The target is a DUF5830 family protein from Halocatena.

Target sequence: MTDDPVELGVQLLERLEHAELSLAETIDRLETITTHPATTREILETAQTRGIIERDGDTVTPTEGQFLRFQSEVVTKDGEFTCRRCGATLSTGHFMRLPAGDHGPFGSTCIRKVTGRE

Starting binder sequence: PLRALRERMARWIYMQIYVSADELGVSAETLERYKKALERMGIPELREILALDSTEKMVEYMDAVVNQ

The predicted pose of the binder on its target:
Amino acid sequence: MTDDPVELGVQLLERLEHAELSLAETIDRLETITTHPATTREILETAQTRGIIERDGDTVTPTEGQFLRFQSEVVTKDGEFTCRRCGATLSTGHFMRLPAGDHGPFGSTCIRKVTGRE
Amino acid sequence: PLRALRERMARWIYMQIYVSADELGVSAETLERYKKALERMGIPELREILALDSTEKMVEYMDAVVNQ
């Protein structure tokens, strides 16, 4: 767990591949990092201020396109994990290598769903 | 698992309202009243709120609950 969930959240938003998301879908992805309301709001406000997302009511539009390079910025580890998205037990965890720290674990399908890849 | 589901649903509704509170004119005092009301709701009511198609409608629902 990083000491800076705001930076981690902003960096996650920066790597989203969706053309747009609902506010609910955006919060769902941020809940893989934090369930704290004030932190979630700070992530959204910081990302807007930095031009990483645009927000119009309940619609969130990622604007940066700093997509993960899955071959080099998604790392896998063997072990016993719980997927941060769905709560499933995993024998292989997938982690996003973000500047603020590694974020995960996820199952292989869940990391794609979170980021909007494919 | 039903208790955890209920708590997750309540938290998610609260989160969606919280991040929109300034835009929708919801005061900190009112947010606290919503939080307490959500803590007391069962899954059927929480599901009904989650089915609303905007945060503004969620606020309207919660206003009706906390005012009567």

All structures and binding outcomes here are computed predictions, and none has been measured.

## Ser54Thr

Q: The binder's Ser54 sits in a loop and grazes the target's Asp58. Is Ser54Thr predicted to hold the target more firmly than the parent, our best design so far?

A: Yes, more firmly, and this mutant becomes the parent. Thr54 also only grazes Asp58, so contacts don't explain the gain. Its branched side chain may steady the loop.

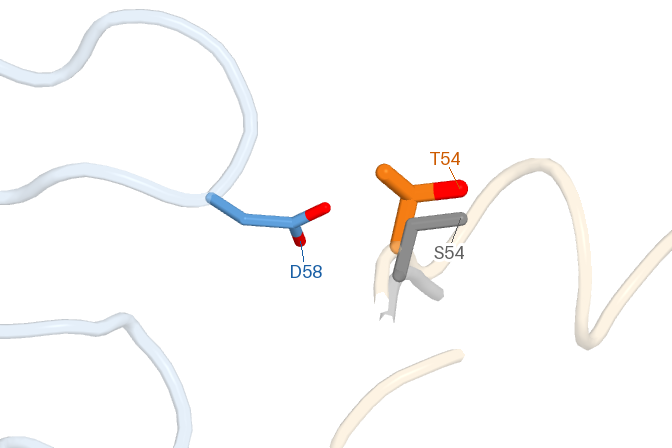
Ser54Thr near the target's Asp58, with the old side chain gray, the new one orange and target residues blue. Only one of the repeated predictions is pictured each time, with dashes for its possible hydrogen bonds; some don't hold up in repeat predictions, and the text doesn't count them.

## Met15Ala

Q: Met15, in the binder's first helix, lies against the target's Ile27, Thr35, His36, Pro37 and Thr40. Is Met15Ala worth it?

A: Not for binding, where no change is expected. The parent stays. Ala15 keeps only a faint touch on Ile27, suggesting that methionine's broad contact adds less than it appears to.

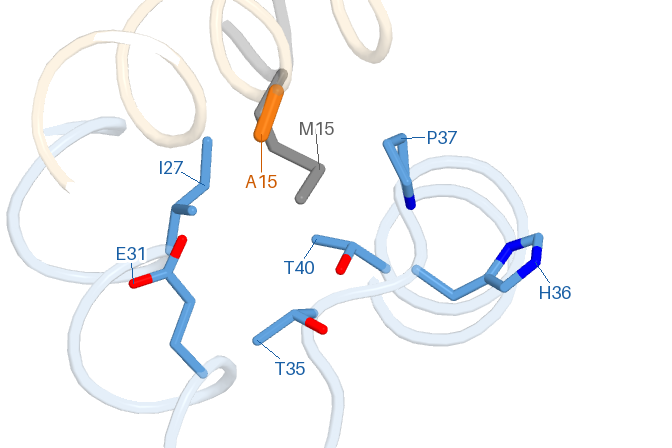
Met15Ala with the target's Ile27, Glu31, Thr35, His36, Pro37 and Thr40.

## Gln16Trp

Q: Next along the helix, the binder's Gln16 brushes the target's Leu23, Ala24, Ile27 and Asp58. Gln16Trp: keep or toss?

A: Toss, as predicted binding worsens. Trp16 does settle against Ala24 and Ile27, but the rigid ring may fit this partly polar spot less comfortably than a flexible glutamine.

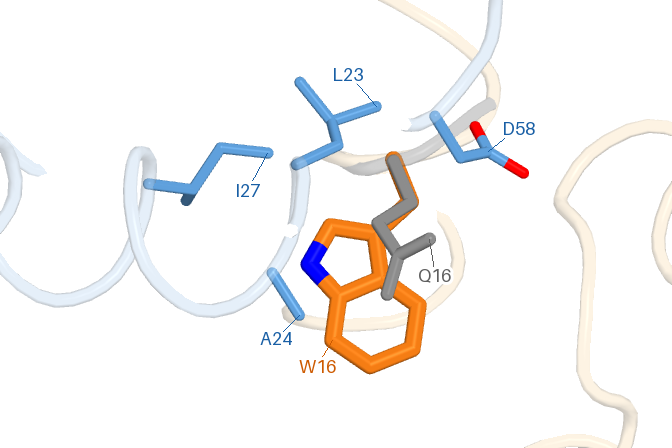
Gln16Trp with the target's Leu23, Ala24, Ile27 and Asp58.

## Tyr14His

Q: Tyr14, also in the binder's first helix, rests on the target's Pro37. How does Tyr14His compare with the parent?

A: It probably matches the parent, which we keep. His14 makes lighter contact with Pro37. Aromatic rings often pair well with proline, and a smaller one may be enough here.

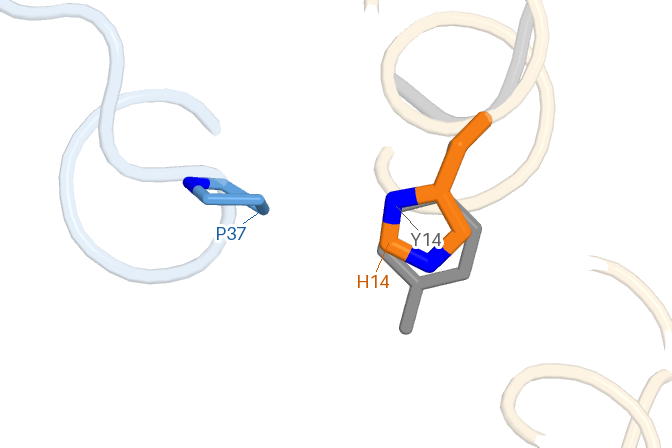
Tyr14His beside the target's Pro37.

## Val19Tyr

Q: The binder's Val19 nestles among the target's Leu23, Thr40, Arg41 and Leu44, with a backbone hydrogen bond to the target's Arg55. Say we engineer in Val19Tyr: gain, loss or no real change?

A: A large predicted loss, so valine stays. The mutant cannot be placed reliably on the target. A pocket that suits a compact valine probably has no room for tyrosine.

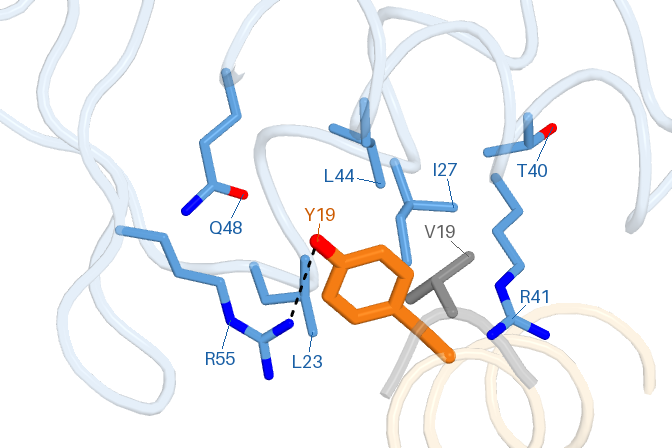
Val19Tyr with the target's Leu23, Ile27, Thr40, Arg41, Leu44, Gln48 and Arg55.

## Pro1Asn

Q: Pro1, at the binder's N-terminus, has no lasting contact with the target. Does Pro1Asn help, hurt or make no difference?

A: It helps predicted binding, and the mutant is our new parent. Asn1 also stays clear of the target, while the binder's Trp12 loses contact with the target's Ala24. Neither explains the gain, though asparagine can cap the start of a helix and might do so here.

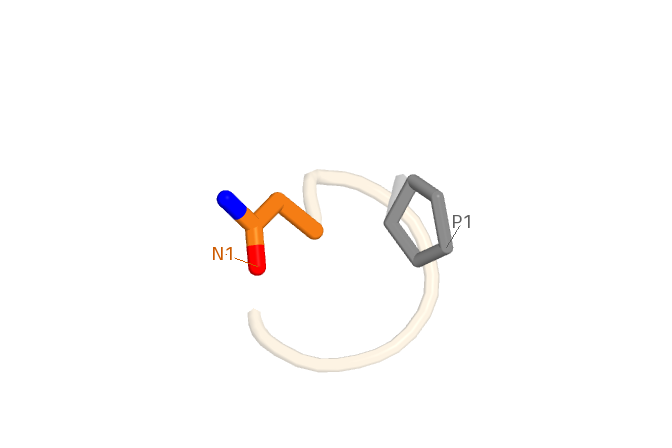
Pro1Asn, with no target residue near enough to draw.

## Trp12Lys

Q: In this parent, Trp12 in the binder's first helix hydrogen-bonds to the target's Glu31. I'm curious: does Trp12Lys give a firmer modelled grip?

A: Yes, a much firmer one, and this mutant takes over as parent. Lys12 forms a salt bridge with the target's Asp28, while the binder's Gln16 loses contact with the target's Ala24. With Asp28 and Glu31 making this patch acidic, a positive charge probably suits it better than a bulky neutral ring.

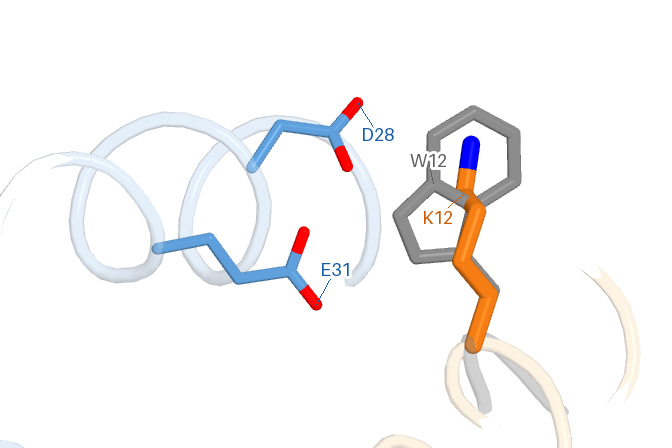
Trp12Lys with the target's Asp28 and Glu31.

## Tyr14Phe

Q: Back to the binder's Tyr14, which leans on the target's Pro37. Is Tyr14Phe worth making?

A: No change in binding is expected, so we keep tyrosine. Phe14 lies against Pro37 too, which suggests that the hydroxyl is dispensable.

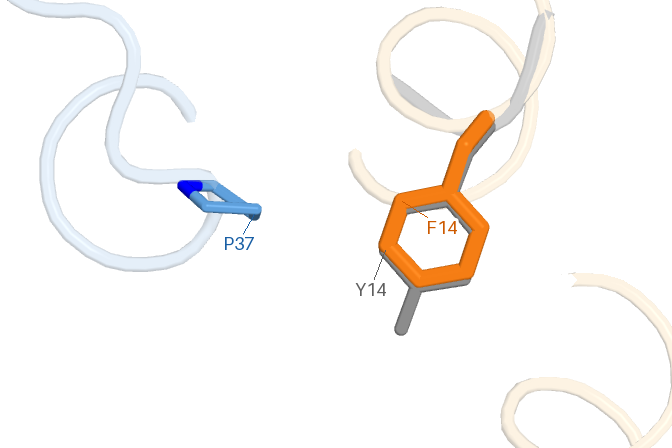
Tyr14Phe beside the target's Pro37.

## Thr54Val

Q: The binder's loop residue Thr54 just reaches the target's Asp58. Keep or toss Thr54Val?

A: Either, since predicted binding is unaffected. Threonine stays. Val54 makes the same glancing contact, and because threonine and valine share a branched shape, that shape may matter more than the hydroxyl.

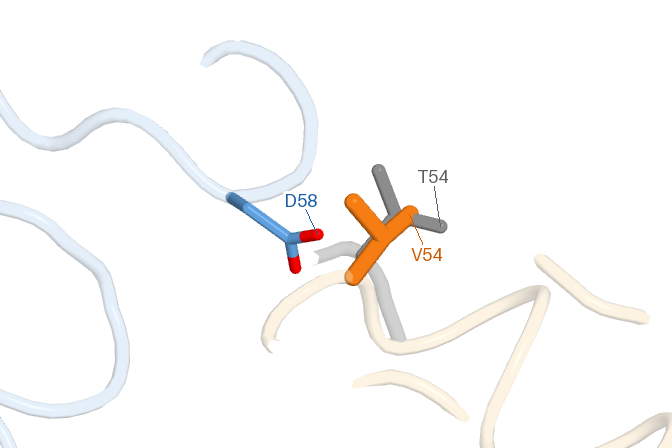
Thr54Val near the target's Asp58.

## Tyr18Lys

Q: Tyr18, in the binder's first helix, covers the target's Pro37, Ala38 and Arg41 and hydrogen-bonds to that arginine. How does Tyr18Lys measure up?

A: It probably falls far short of the parent, so we drop it. Lys18 holds on to Pro37 alone, and the binder's Val19 loses contact with the target's Thr40. The swap removes both ring and hydrogen bond, and its positive charge is likely repelled by Arg41.

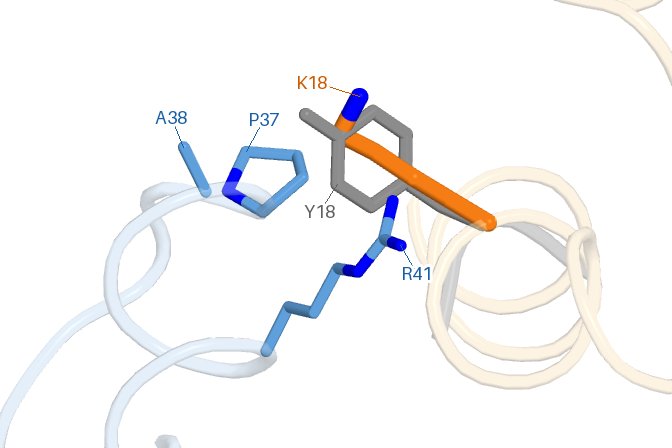
Tyr18Lys with the target's Pro37, Ala38 and Arg41.

## Tyr18Ser

Q: Suppose the binder's Tyr18, with its hold on the target's Pro37, Ala38 and Arg41, gets the swap Tyr18Ser. Gain, loss or no real change?

A: A large predicted loss, and the parent stands. Ser18 only skims Pro37 and Arg41, though the binder's Met15 picks up the target's His36. Serine has a hydroxyl but seems too short to cover this surface or bond to Arg41. Charge repulsion, then, is not needed to spoil this position.

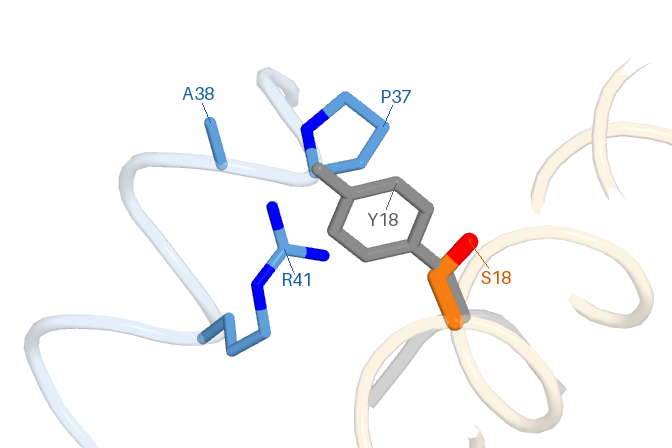
Tyr18Ser with the target's Pro37, Ala38 and Arg41.

## Tyr14Leu

Q: The ring of the binder's Tyr14 sits against the target's Pro37. How would you rate Tyr14Leu?

A: It hurts predicted binding and is set aside. Leu14 has no consistent contact with the target. The binder's Gln16 gains a hydrogen bond to the target's Asp58, but the binder's Val19 slips off the target's Thr40. Since histidine and phenylalanine are tolerated, Pro37 seems to favor a flat ring over mere hydrophobicity.

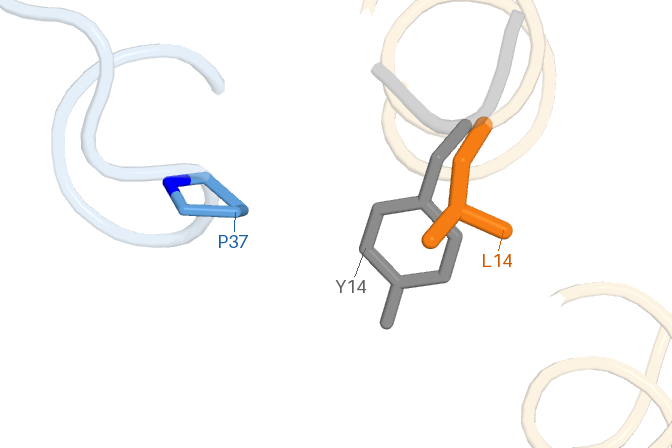
Tyr14Leu beside the target's Pro37.

## Met15Lys

Q: The binder's Met15 now touches the target's Ile27, Thr35, Pro37 and Thr40. Would Met15Lys bind more firmly than the parent in the model?

A: No, just as firmly, so methionine stays. Lys15 still lies along Ile27, Pro37 and Thr40, adding a salt bridge to the target's Glu31 and a hydrogen bond to its Thr34 backbone. The binder's Asp22 also stops crowding the target's Glu45. The cost of pulling lysine away from water may offset these gains, but together with alanine, the result suggests a tolerant position.

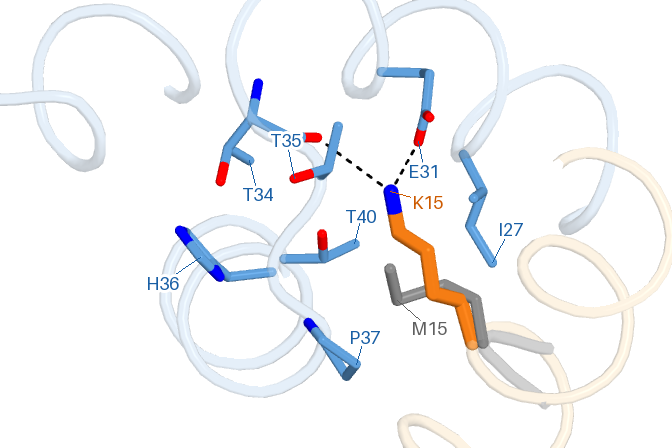
Met15Lys with the target's Ile27, Glu31, Thr34, Thr35, His36, Pro37 and Thr40.

## Thr55Val

Q: Thr55, in the binder's fourth helix, hydrogen-bonds to the target's Asp58 through both backbone and side chain. Is Thr55Val worthwhile?

A: Not for binding, which is expected to stay level, so the parent remains. Val55 keeps the backbone bond and rests against Asp58. Elsewhere, the binder's Gln16 regains the target's Ala24, and the binder's Met15 loses the target's Thr35. The side-chain hydrogen bond appears replaceable.

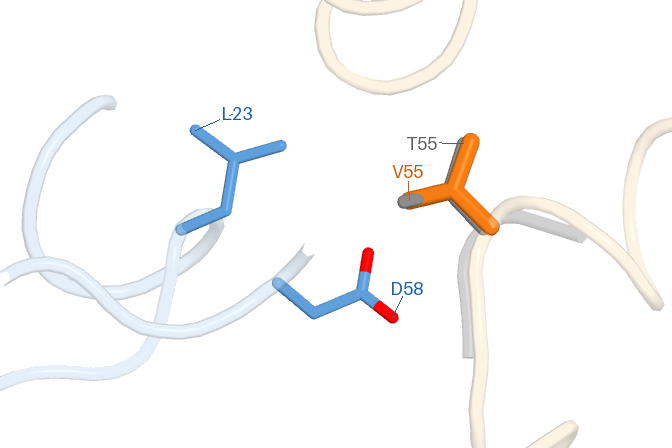
Thr55Val with the target's Leu23 and Asp58.

## Tyr18Trp

Q: The binder's Tyr18 spans the target's Pro37, Ala38 and Arg41, hydrogen-bonding to the last. Tyr18Trp: keep or toss?

A: Toss, because predicted binding worsens sharply. Trp18 covers the same residues but lacks the hydrogen bond. The binder's Tyr14 also comes off Pro37, and its Asp22 moves away from the target's Glu45. The missing bond, a shift caused by the larger ring, or both could be responsible.

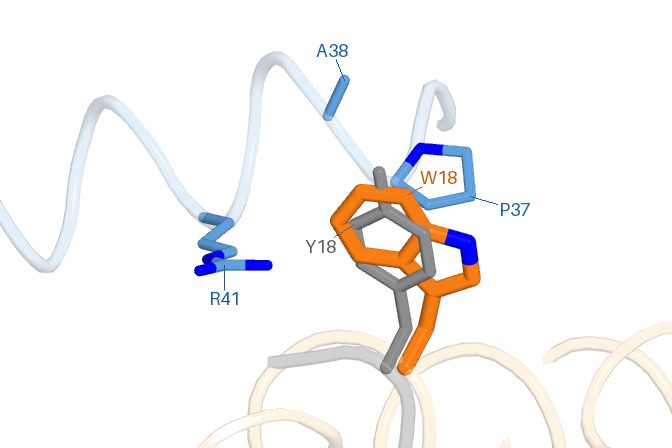
Tyr18Trp with the target's Pro37, Ala38 and Arg41.

## Tyr18Ile

Q: How does Tyr18Ile compare with the parent, whose Tyr18 lies across the target's Pro37, Ala38 and Arg41?

A: It probably underperforms by a wide margin, and tyrosine stays. Ile18 reaches only Pro37. New contacts from the binder's Met15 to the target's His36, and from the binder's Gln16 to the target's Asp58, don't compensate. Every replacement here loses the hydrogen bond to Arg41, so tyrosine's pairing of ring and hydroxyl is likely what fits.

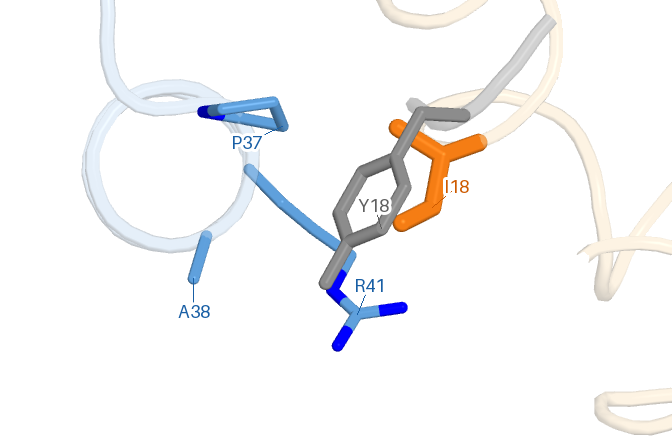
Tyr18Ile with the target's Pro37, Ala38 and Arg41.

## Thr55Asp

Q: Say we put Thr55Asp into the binder, where Thr55 hydrogen-bonds to the target's Asp58. Gain, loss or no real change?

A: A large predicted loss, so we keep the parent. Asp55 makes no hydrogen bond to Asp58, and the binder's Val19 loses its backbone bond to the target's Arg55. Since neutral valine is tolerated, repulsion between the neighboring aspartates is the likely cause.

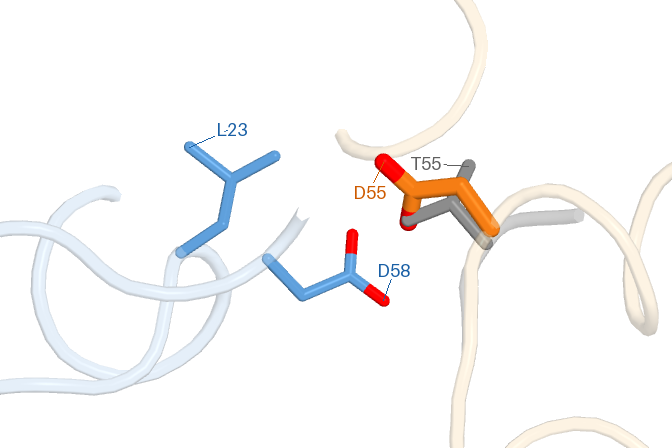
Thr55Asp with the target's Leu23 and Asp58.

## Lys36Glu

Q: Lys36, in the binder's second helix, makes no regular contact with the target. Is Lys36Glu helpful, harmful or neutral?

A: Neutral for predicted binding, and lysine stays. Glu36 is also out of contact, which probably explains why reversing the charge matters so little.

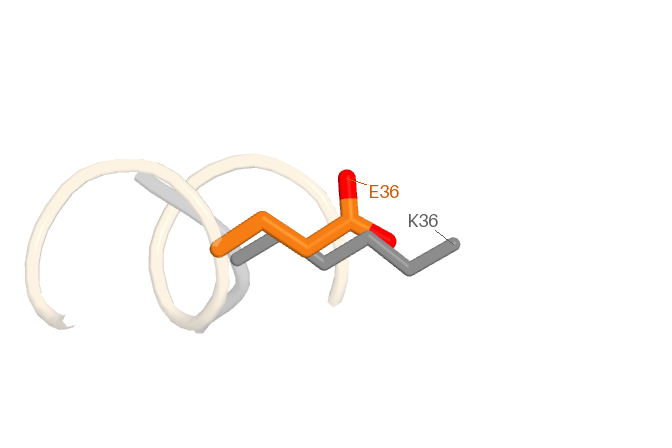
Lys36Glu, with no target residue close enough to show.

## What this target wants

The best design overall carries Pro1Asn, Trp12Lys and Ser54Thr. It is predicted to bind far better than the starting design, with a confidently modelled interface.

Final binder sequence: NLRALRERMARKIYMQIYVSADELGVSAETLERYKKALERMGIPELREILALDTTEKMVEYMDAVVNQ

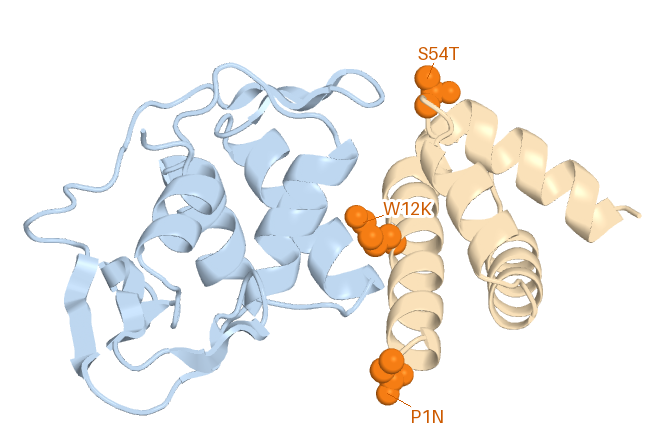
The whole final complex, with the target pale blue, the binder pale orange and side chains that differ from the start as orange spheres.

The predictions favor an interface carried by the binder's first helix. At its core are Tyr18, covering the target's Pro37, Ala38 and Arg41 and bonding to the arginine, and a compact Val19 among the target's Leu23, Thr40, Arg41 and Leu44. The binder's Val19 backbone and Ser20 also hydrogen-bond to the target's Arg55.

Around that core, they favor a positive lysine at binder position 12 for the target's Asp28, and an aromatic ring at 14 for its Pro37. Binder position 15 is forgiving despite its broad contact. Near the target's Asp58, neutral, branched threonine or valine suits binder positions 54 and 55. Asparagine is preferred to proline at position 1, for reasons the contacts don't reveal.

In the binder, the predictions argue against bulky rings at 16 and 19, leucine at 14, any of the tested replacements for Tyr18, and a negative charge at 55.